# Side-chain choices in an antibody against a phosphate transport regulator

The target is a phosphate transport regulator from Gammaproteobacteria, possibly just one domain of the protein. The site is a helical surface rich in charged side chains, with some leucine, isoleucine and methionine among them.

Target sequence: MVVNFGIPEEMQEEFLHYVKRSLDAIHQAHRVIEEMDKLLETGFKGRELKLVNDMIQELDSIEDDTDQMQIKLRKMLYTIESRYNPIDVMFLYKIIEWVGVLADQAQRVGSRIELMLARS

The binder is an antibody Fv, starting from: VH: EVQLQQSGPELVKPGASVKISCKASGYDFRMDRLHWVKQSHGKSLEWVGYTWAVLDQTGYNQKFKSKATLTLDNSSRTAYMELRSLTSEDSAVYYCVRLGEPVIEPEPDYWGQGTTLTVSS VL: DIKMTQSPSSMYASLGERVTITCKASQGVAGLLSWFQQKPGKSPKTLIYRVSKLADGVPSRFSGSGSGQDYSLTISSLEYEDMGIYYCLQFGKTPVTFGAGTKLELK

In silico complex, binder last:
């Protein structure tokens, strides 16, 4: 474990943006859930359904961005990995994967809500 | 205080190339896509493409793929659009615009002041 | 490509009148829709973003609404400085596309 060892300088800015966009996905999924609560209270009006669907489609776009950022980060790490401790490199690949799982789970929340709305 | 400062007007001859700049400040230049838009004589607008600094990525409208080259310089926070093989049809006002990206707190779209390109012999 | 059909293409209205401009998208735009105003010889000025959010410094008489494919911009009480051309744009899907514009003129 690297104490004060950060993300390699070559990829720090890209990693920070990847985390920020992944947090955007989580935030958007939270907003979809909050809007779903309002739908349950108002009886699923047509306009409200379209608004939730718009938010879910935006969530899909955010997750697409995080997928592209993850691919970029993996390529950057691959090109520099020989200059770093192999165990640290393995850990970095895991961190990149774990952040991506968060964005993927956010999208799955949106997809599940979309299916629920189609059944009602 | 988002600002998009574009380079000044250009008067060029047919067949030449021109490079228009857009210097950005007041927001995270790397996080947001920066778009280019053509407006012919105060008429309909056409999207040219975008740059996205975080991924070193460009995207083009197919109509402009052979006409325009979009680049960026992250250190100076400046985007560039090069237009080549100029004809009178390229005479227009060109804008850079930062369209609000998905974020926790969305921000408005911000437009550059425009760069007038006049192609005449 | 998402086609943005804006109507009307032009209109005359009196001071104090309520004005509504519509924009219909050929597909869903994920709520990534903006309205901007352009006066002759000037750069675009954003009025509304994300369908209904008012840009800084824009008077509260402007409002936006809509979802899915159907969107509108409303001026609750027209003022003299509101003359100009109004456009919608979507960036939910590339290419970014624009309405053809609505020229608003004083009656």

Numbering runs sequentially along each chain and follows no antibody scheme. All structures and outcomes here come from computation, and none is measured experimentally. Each mutant is built on the current lead and compared with it, beginning with the starting design.

## CDR-H1 and its neighbours

Heavy-chain R30Y and V54N, together with light-chain G28E, give much weaker predicted binding. In the lead, heavy-chain R30 in CDR-H1 forms salt bridges with target E13 and E14, and heavy-chain V54 in CDR-H2 rests against target H17. Light-chain G28 in CDR-L1 only grazes target Q57. The mutant cannot be placed reliably on the target. Losing a positive charge beside the glutamates is a plausible cause, but the substitutions cannot be judged separately here.

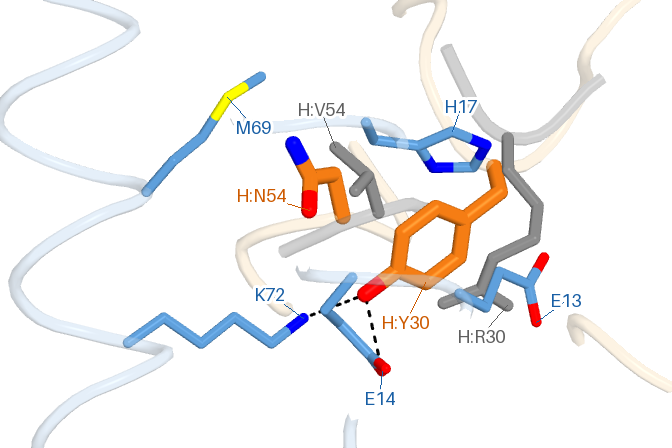
Heavy-chain R30Y and V54N near target E13, E14 and H17, with old side chains gray, new ones orange and target residues blue. Throughout, dashed lines are the polar contacts of just the one model drawn; the text counts only contacts that most of the models share.

Heavy-chain R33L, in CDR-H1, comes out far behind in the prediction. The arginine pairs with target D65, though it also sits near the like charge of target R21. Leucine removes both the attraction and the repulsion, and no dependable binding mode emerges, which suggests the salt bridge matters more.

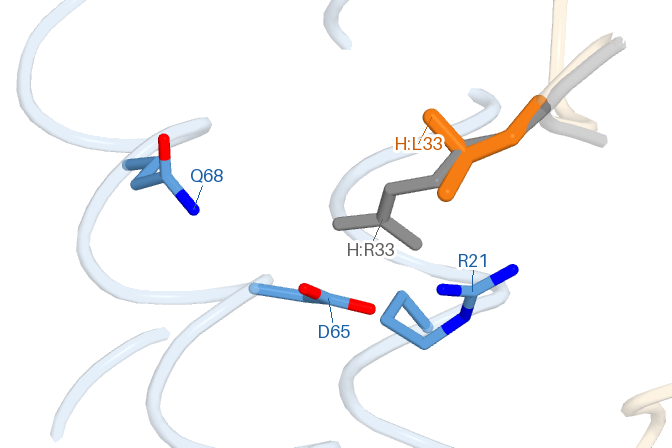
Heavy-chain R33L with target R21, D65 and Q68.

Heavy-chain V54I leaves predicted binding about the same. Isoleucine keeps the contact with target H17, reaches target E14 and makes a backbone hydrogen bond to target K72. Other contacts come and go: heavy-chain I104 gains target R31, for example, but loses its backbone hydrogen bond to target D24. The changes seem to cancel, and valine stays.

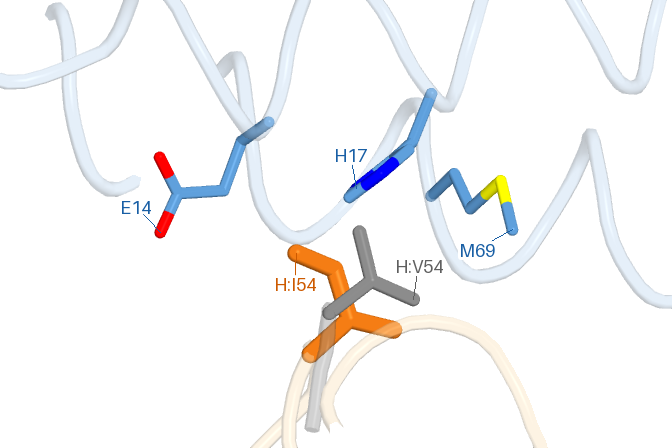
Heavy-chain V54I beside target E14, H17 and M69.

A mutant with heavy-chain D28S and R30W plus light-chain G28V is expected to be a much weaker binder. In the lead, heavy-chain D28 hydrogen-bonds to target H17 and pairs with target K20. This mutant strips that charge from CDR-H1 along with the arginine facing target E13 and E14, and its placement becomes uncertain. Either loss could be responsible, as could the new light-chain valine.

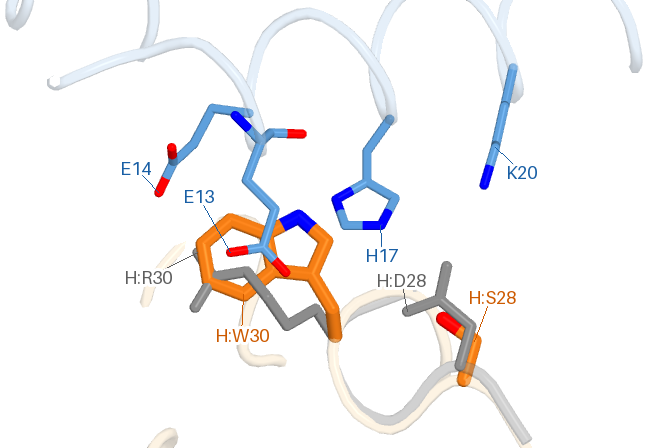
Heavy-chain D28S and R30W with target E13, E14, H17 and K20.

## CDR-H3 and CDR-H2

With heavy-chain P102G in CDR-H3, predicted binding is stronger. Proline lies against target E58 and I62, whereas glycine only brushes target R21 and D24. The gains appear in its neighbours: heavy-chain E101 makes a backbone hydrogen bond to target R21, and heavy-chain V103 makes one to target D24 while contacting target Q28. Heavy-chain R33 is also no longer close to target R21. Glycine probably lets the loop settle in a way the rigid proline ring prevents. This mutant becomes the current lead.

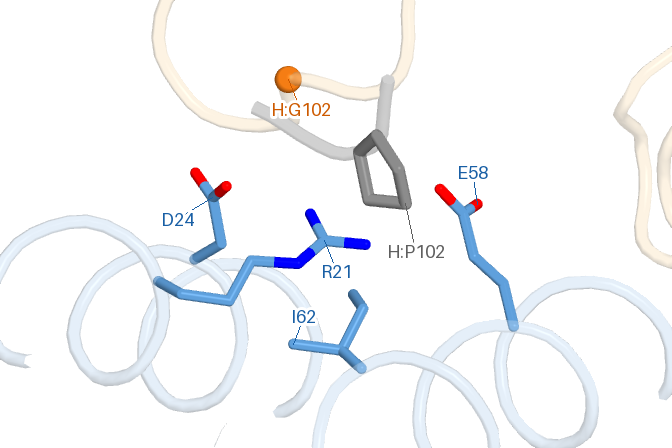
Heavy-chain P102G among target R21, D24, E58 and I62.

Heavy-chain A53E, in CDR-H2, comes out level in the prediction. Alanine and glutamate both make only glancing contact with target K72, so the new charge yields no salt bridge. Heavy-chain R30 is no longer near that lysine, but heavy-chain M31 loses contact with target K20. The lead is unchanged.

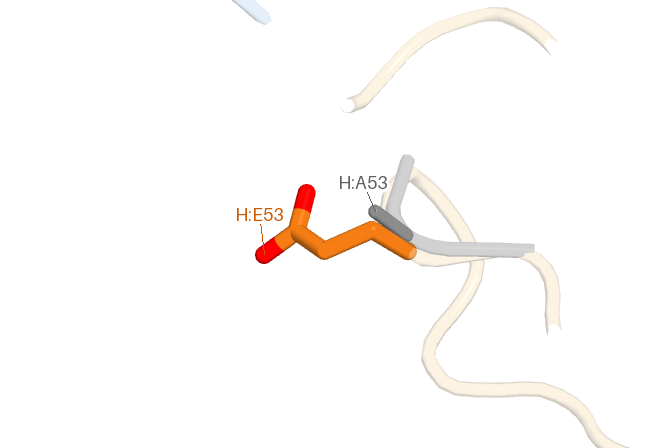
Close-up of heavy-chain A53E, with no target residue near enough to be drawn.

Predicted binding is far weaker with heavy-chain I104L in CDR-H3. Isoleucine nestles against target L23, D24 and H27, with a backbone hydrogen bond to D24, while leucine keeps only a faint touch on D24. Light-chain A30 and S67 also lose their contacts with target Q57 and K50, respectively. The two side chains are isomers, so shape is the likely issue, and the distant losses suggest that the whole Fv shifts.

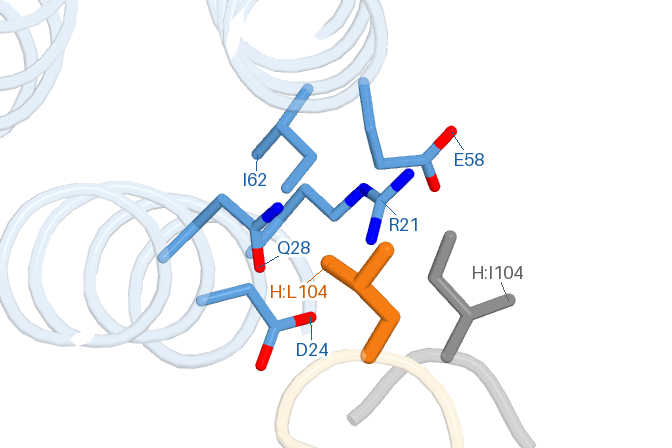
Heavy-chain I104L with target R21, D24, Q28, E58 and I62.

## The heavy chain facing target D65 to K72 and the E13/E14 pair

Heavy-chain R33Y is expected to be a much weaker binder than the current lead. Tyrosine can donate a hydrogen bond but cannot replace the arginine's charge pairing with target D65, and the model finds no convincing arrangement for the complex.

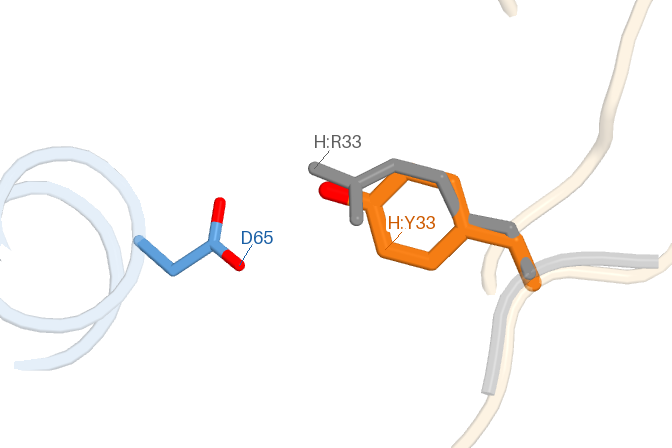
Heavy-chain R33Y opposite target D65.

Heavy-chain L55F, in CDR-H2, falls far behind in the prediction. Leucine sits against target M69 and the side chains of target Q68 and K72. Phenylalanine is also hydrophobic, but its broad, rigid ring may fit this patch poorly. The mutant has no trustworthy placement from which to confirm that.

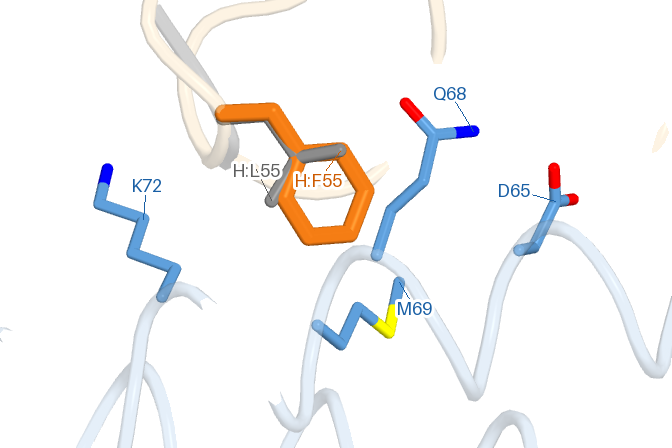
Heavy-chain L55F with target D65, Q68, M69 and K72.

For heavy-chain R33I, predicted binding is much weaker. The salt bridge to target D65 is gone, and the Fv has no well-defined position on the target. Leucine, tyrosine and isoleucine differ in shape but all lack a positive charge, which points to charge as the common problem.

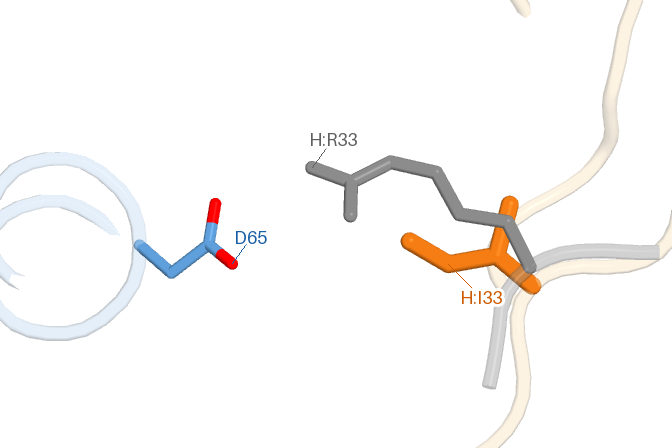
Heavy-chain R33I facing target D65.

On its own, heavy-chain R30Y comes out far behind in the prediction. The arginine contacts target H17 and pairs with target E13 and E14, apparently outweighing its closeness to target K72. With tyrosine, the complex cannot be modelled with confidence. This substitution alone could therefore account for the earlier triple mutant containing it, which leaves the effects of heavy-chain V54N and light-chain G28E unknown.

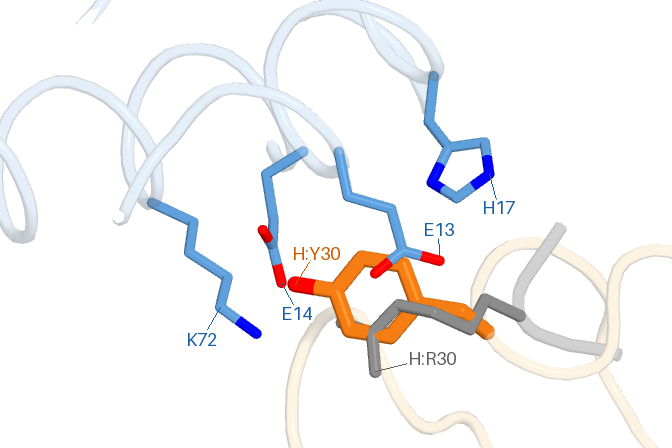
Heavy-chain R30Y with target E13, E14, H17 and K72.

Heavy-chain L55I is expected to be a stronger binder. Isoleucine touches the same target residues as leucine: Q68, M69 and K72. Nearby, heavy-chain R30 is no longer close to the like charge of target K72, while heavy-chain V54 loses a backbone hydrogen bond to it. The contacts do not clearly explain the gain, though a compact side chain branched near the backbone may fit more snugly. The substitution is carried into the current lead.

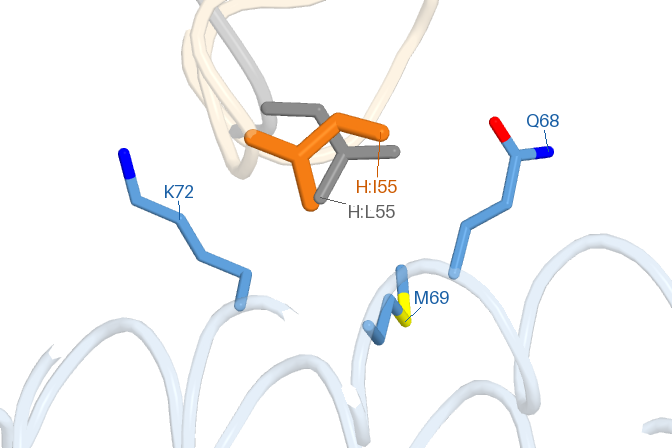
Heavy-chain L55I against target Q68, M69 and K72.

## CDR-L1 and the heavy-chain loops

Light-chain L32K, in CDR-L1, makes no real difference to predicted binding. Like leucine, lysine lies against target E58. It adds a hydrogen bond to target S61 but brings a positive charge near target R21, and heavy-chain V103 and I104 lose their backbone hydrogen bonds to target D24. It looks like an even trade, and leucine stays.

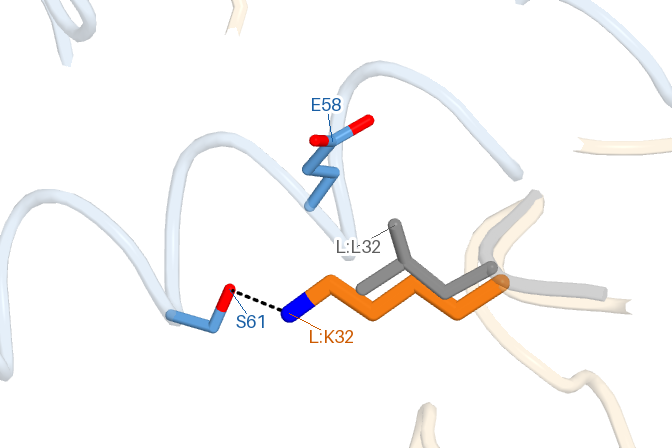
Light-chain L32K beside target E58 and S61.

Heavy-chain R30K combined with light-chain G31L and F91Y comes out ahead in the prediction. Lysine preserves the salt bridges to target E13 and E14 and the contact with target H17. In CDR-L1, where glycine hardly reaches target D54, leucine now lies against both D54 and target M55. Light-chain position 91, in CDR-L3, has no consistent target contact with either side chain. Heavy-chain W52 also gains contact with target Q68. The leucine's added packing is an appealing explanation, but no mutant isolates it. All three substitutions enter the current lead.

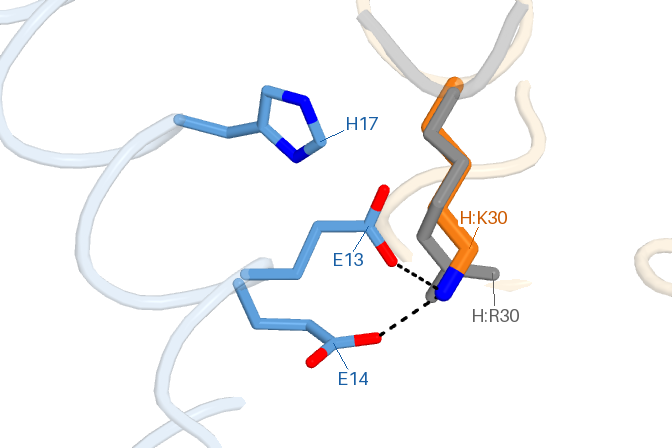
Heavy-chain R30K with target E13, E14 and H17.

On this lead, heavy-chain R33Y again gives far weaker predicted binding. The charge pair with target D65 is removed, and no reliable complex is found. The gains elsewhere evidently do not make this arginine dispensable.

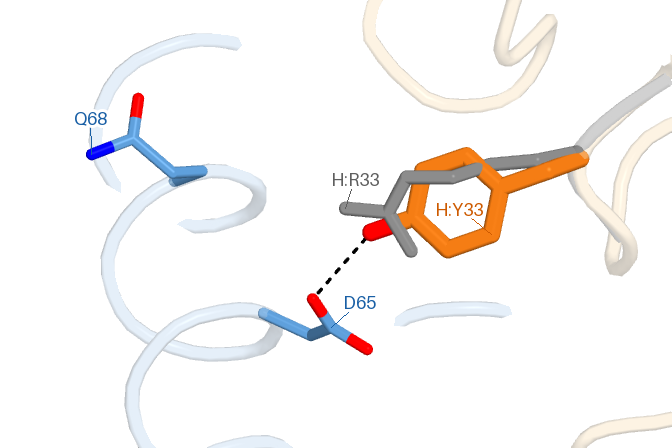
Heavy-chain R33Y near target D65 and Q68.

Heavy-chain I55F and I104V with light-chain L32I make a mutant that is expected to be a much weaker binder. Phenylalanine keeps target M69 and K72 but loses Q68. Valine keeps target H27 and gains a backbone hydrogen bond to target D24, but no longer reaches target L23. The light-chain isoleucine makes fuller contact with target E58, while heavy-chain K30 loses target H17 and its salt bridge to target E14. Phenylalanine is a suspect, given its earlier result at this position, but the blame cannot be divided. None of these substitutions is kept.

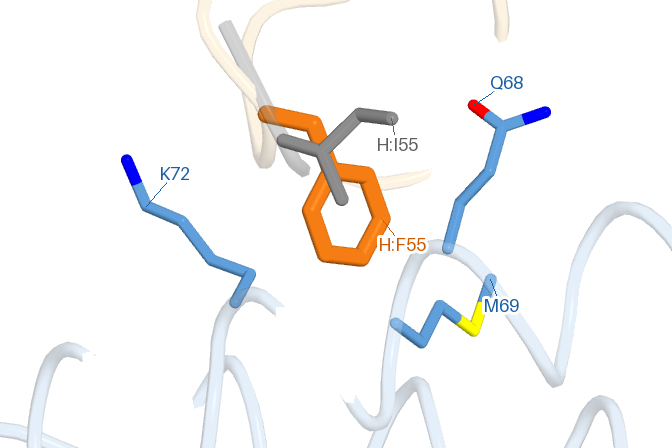
Heavy-chain I55F with target Q68, M69 and K72.

## What this target wants from a binder

The best design overall carries heavy-chain R30K, L55I and P102G with light-chain G31L and F91Y. Its interface is modelled with confidence, and its predicted binding is far stronger than that of the starting design.

Final sequence: VH: EVQLQQSGPELVKPGASVKISCKASGYDFKMDRLHWVKQSHGKSLEWVGYTWAVIDQTGYNQKFKSKATLTLDNSSRTAYMELRSLTSEDSAVYYCVRLGEGVIEPEPDYWGQGTTLTVSS VL: DIKMTQSPSSMYASLGERVTITCKASQGVALLLSWFQQKPGKSPKTLIYRVSKLADGVPSRFSGSGSGQDYSLTISSLEYEDMGIYYCLQYGKTPVTFGAGTKLELK

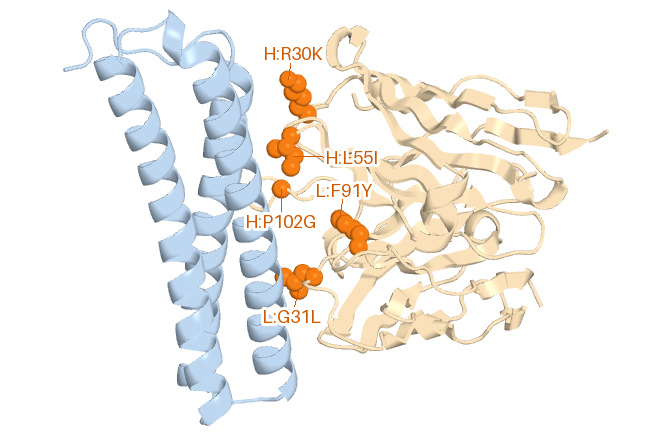
The whole final complex, with the target pale blue, the binder pale orange and the side chains that differ from the start as orange spheres.

The predictions favor positive charges in CDR-H1: arginine at heavy-chain 33 for target D65, and lysine or arginine at heavy-chain 30 for target E13 and E14. They also favor isoleucine at heavy-chain 55, against target Q68, M69 and K72, and at heavy-chain 104, against target L23 and H27. Glycine at heavy-chain 102 is preferred over proline, probably because it helps the neighbouring backbone hydrogen-bond to target R21 and D24.

Leucine at light-chain 31 adds contact with target D54 and M55, though its own contribution is unproven. The modelled interface also includes heavy-chain W52 against target D65, Q68 and M69, heavy-chain E101 paired with target R21, and light-chain R50 paired with target E58, none of which is varied here. Heavy-chain V54I and A53E and light-chain L32K are tolerated without predicted gain.

The predictions argue against uncharged hydrophobic or aromatic residues at heavy-chain 30 and 33, phenylalanine at heavy-chain 55 and leucine at heavy-chain 104. At those last two positions, hydrophobicity alone does not appear to be enough, and the side chain needs a matching shape.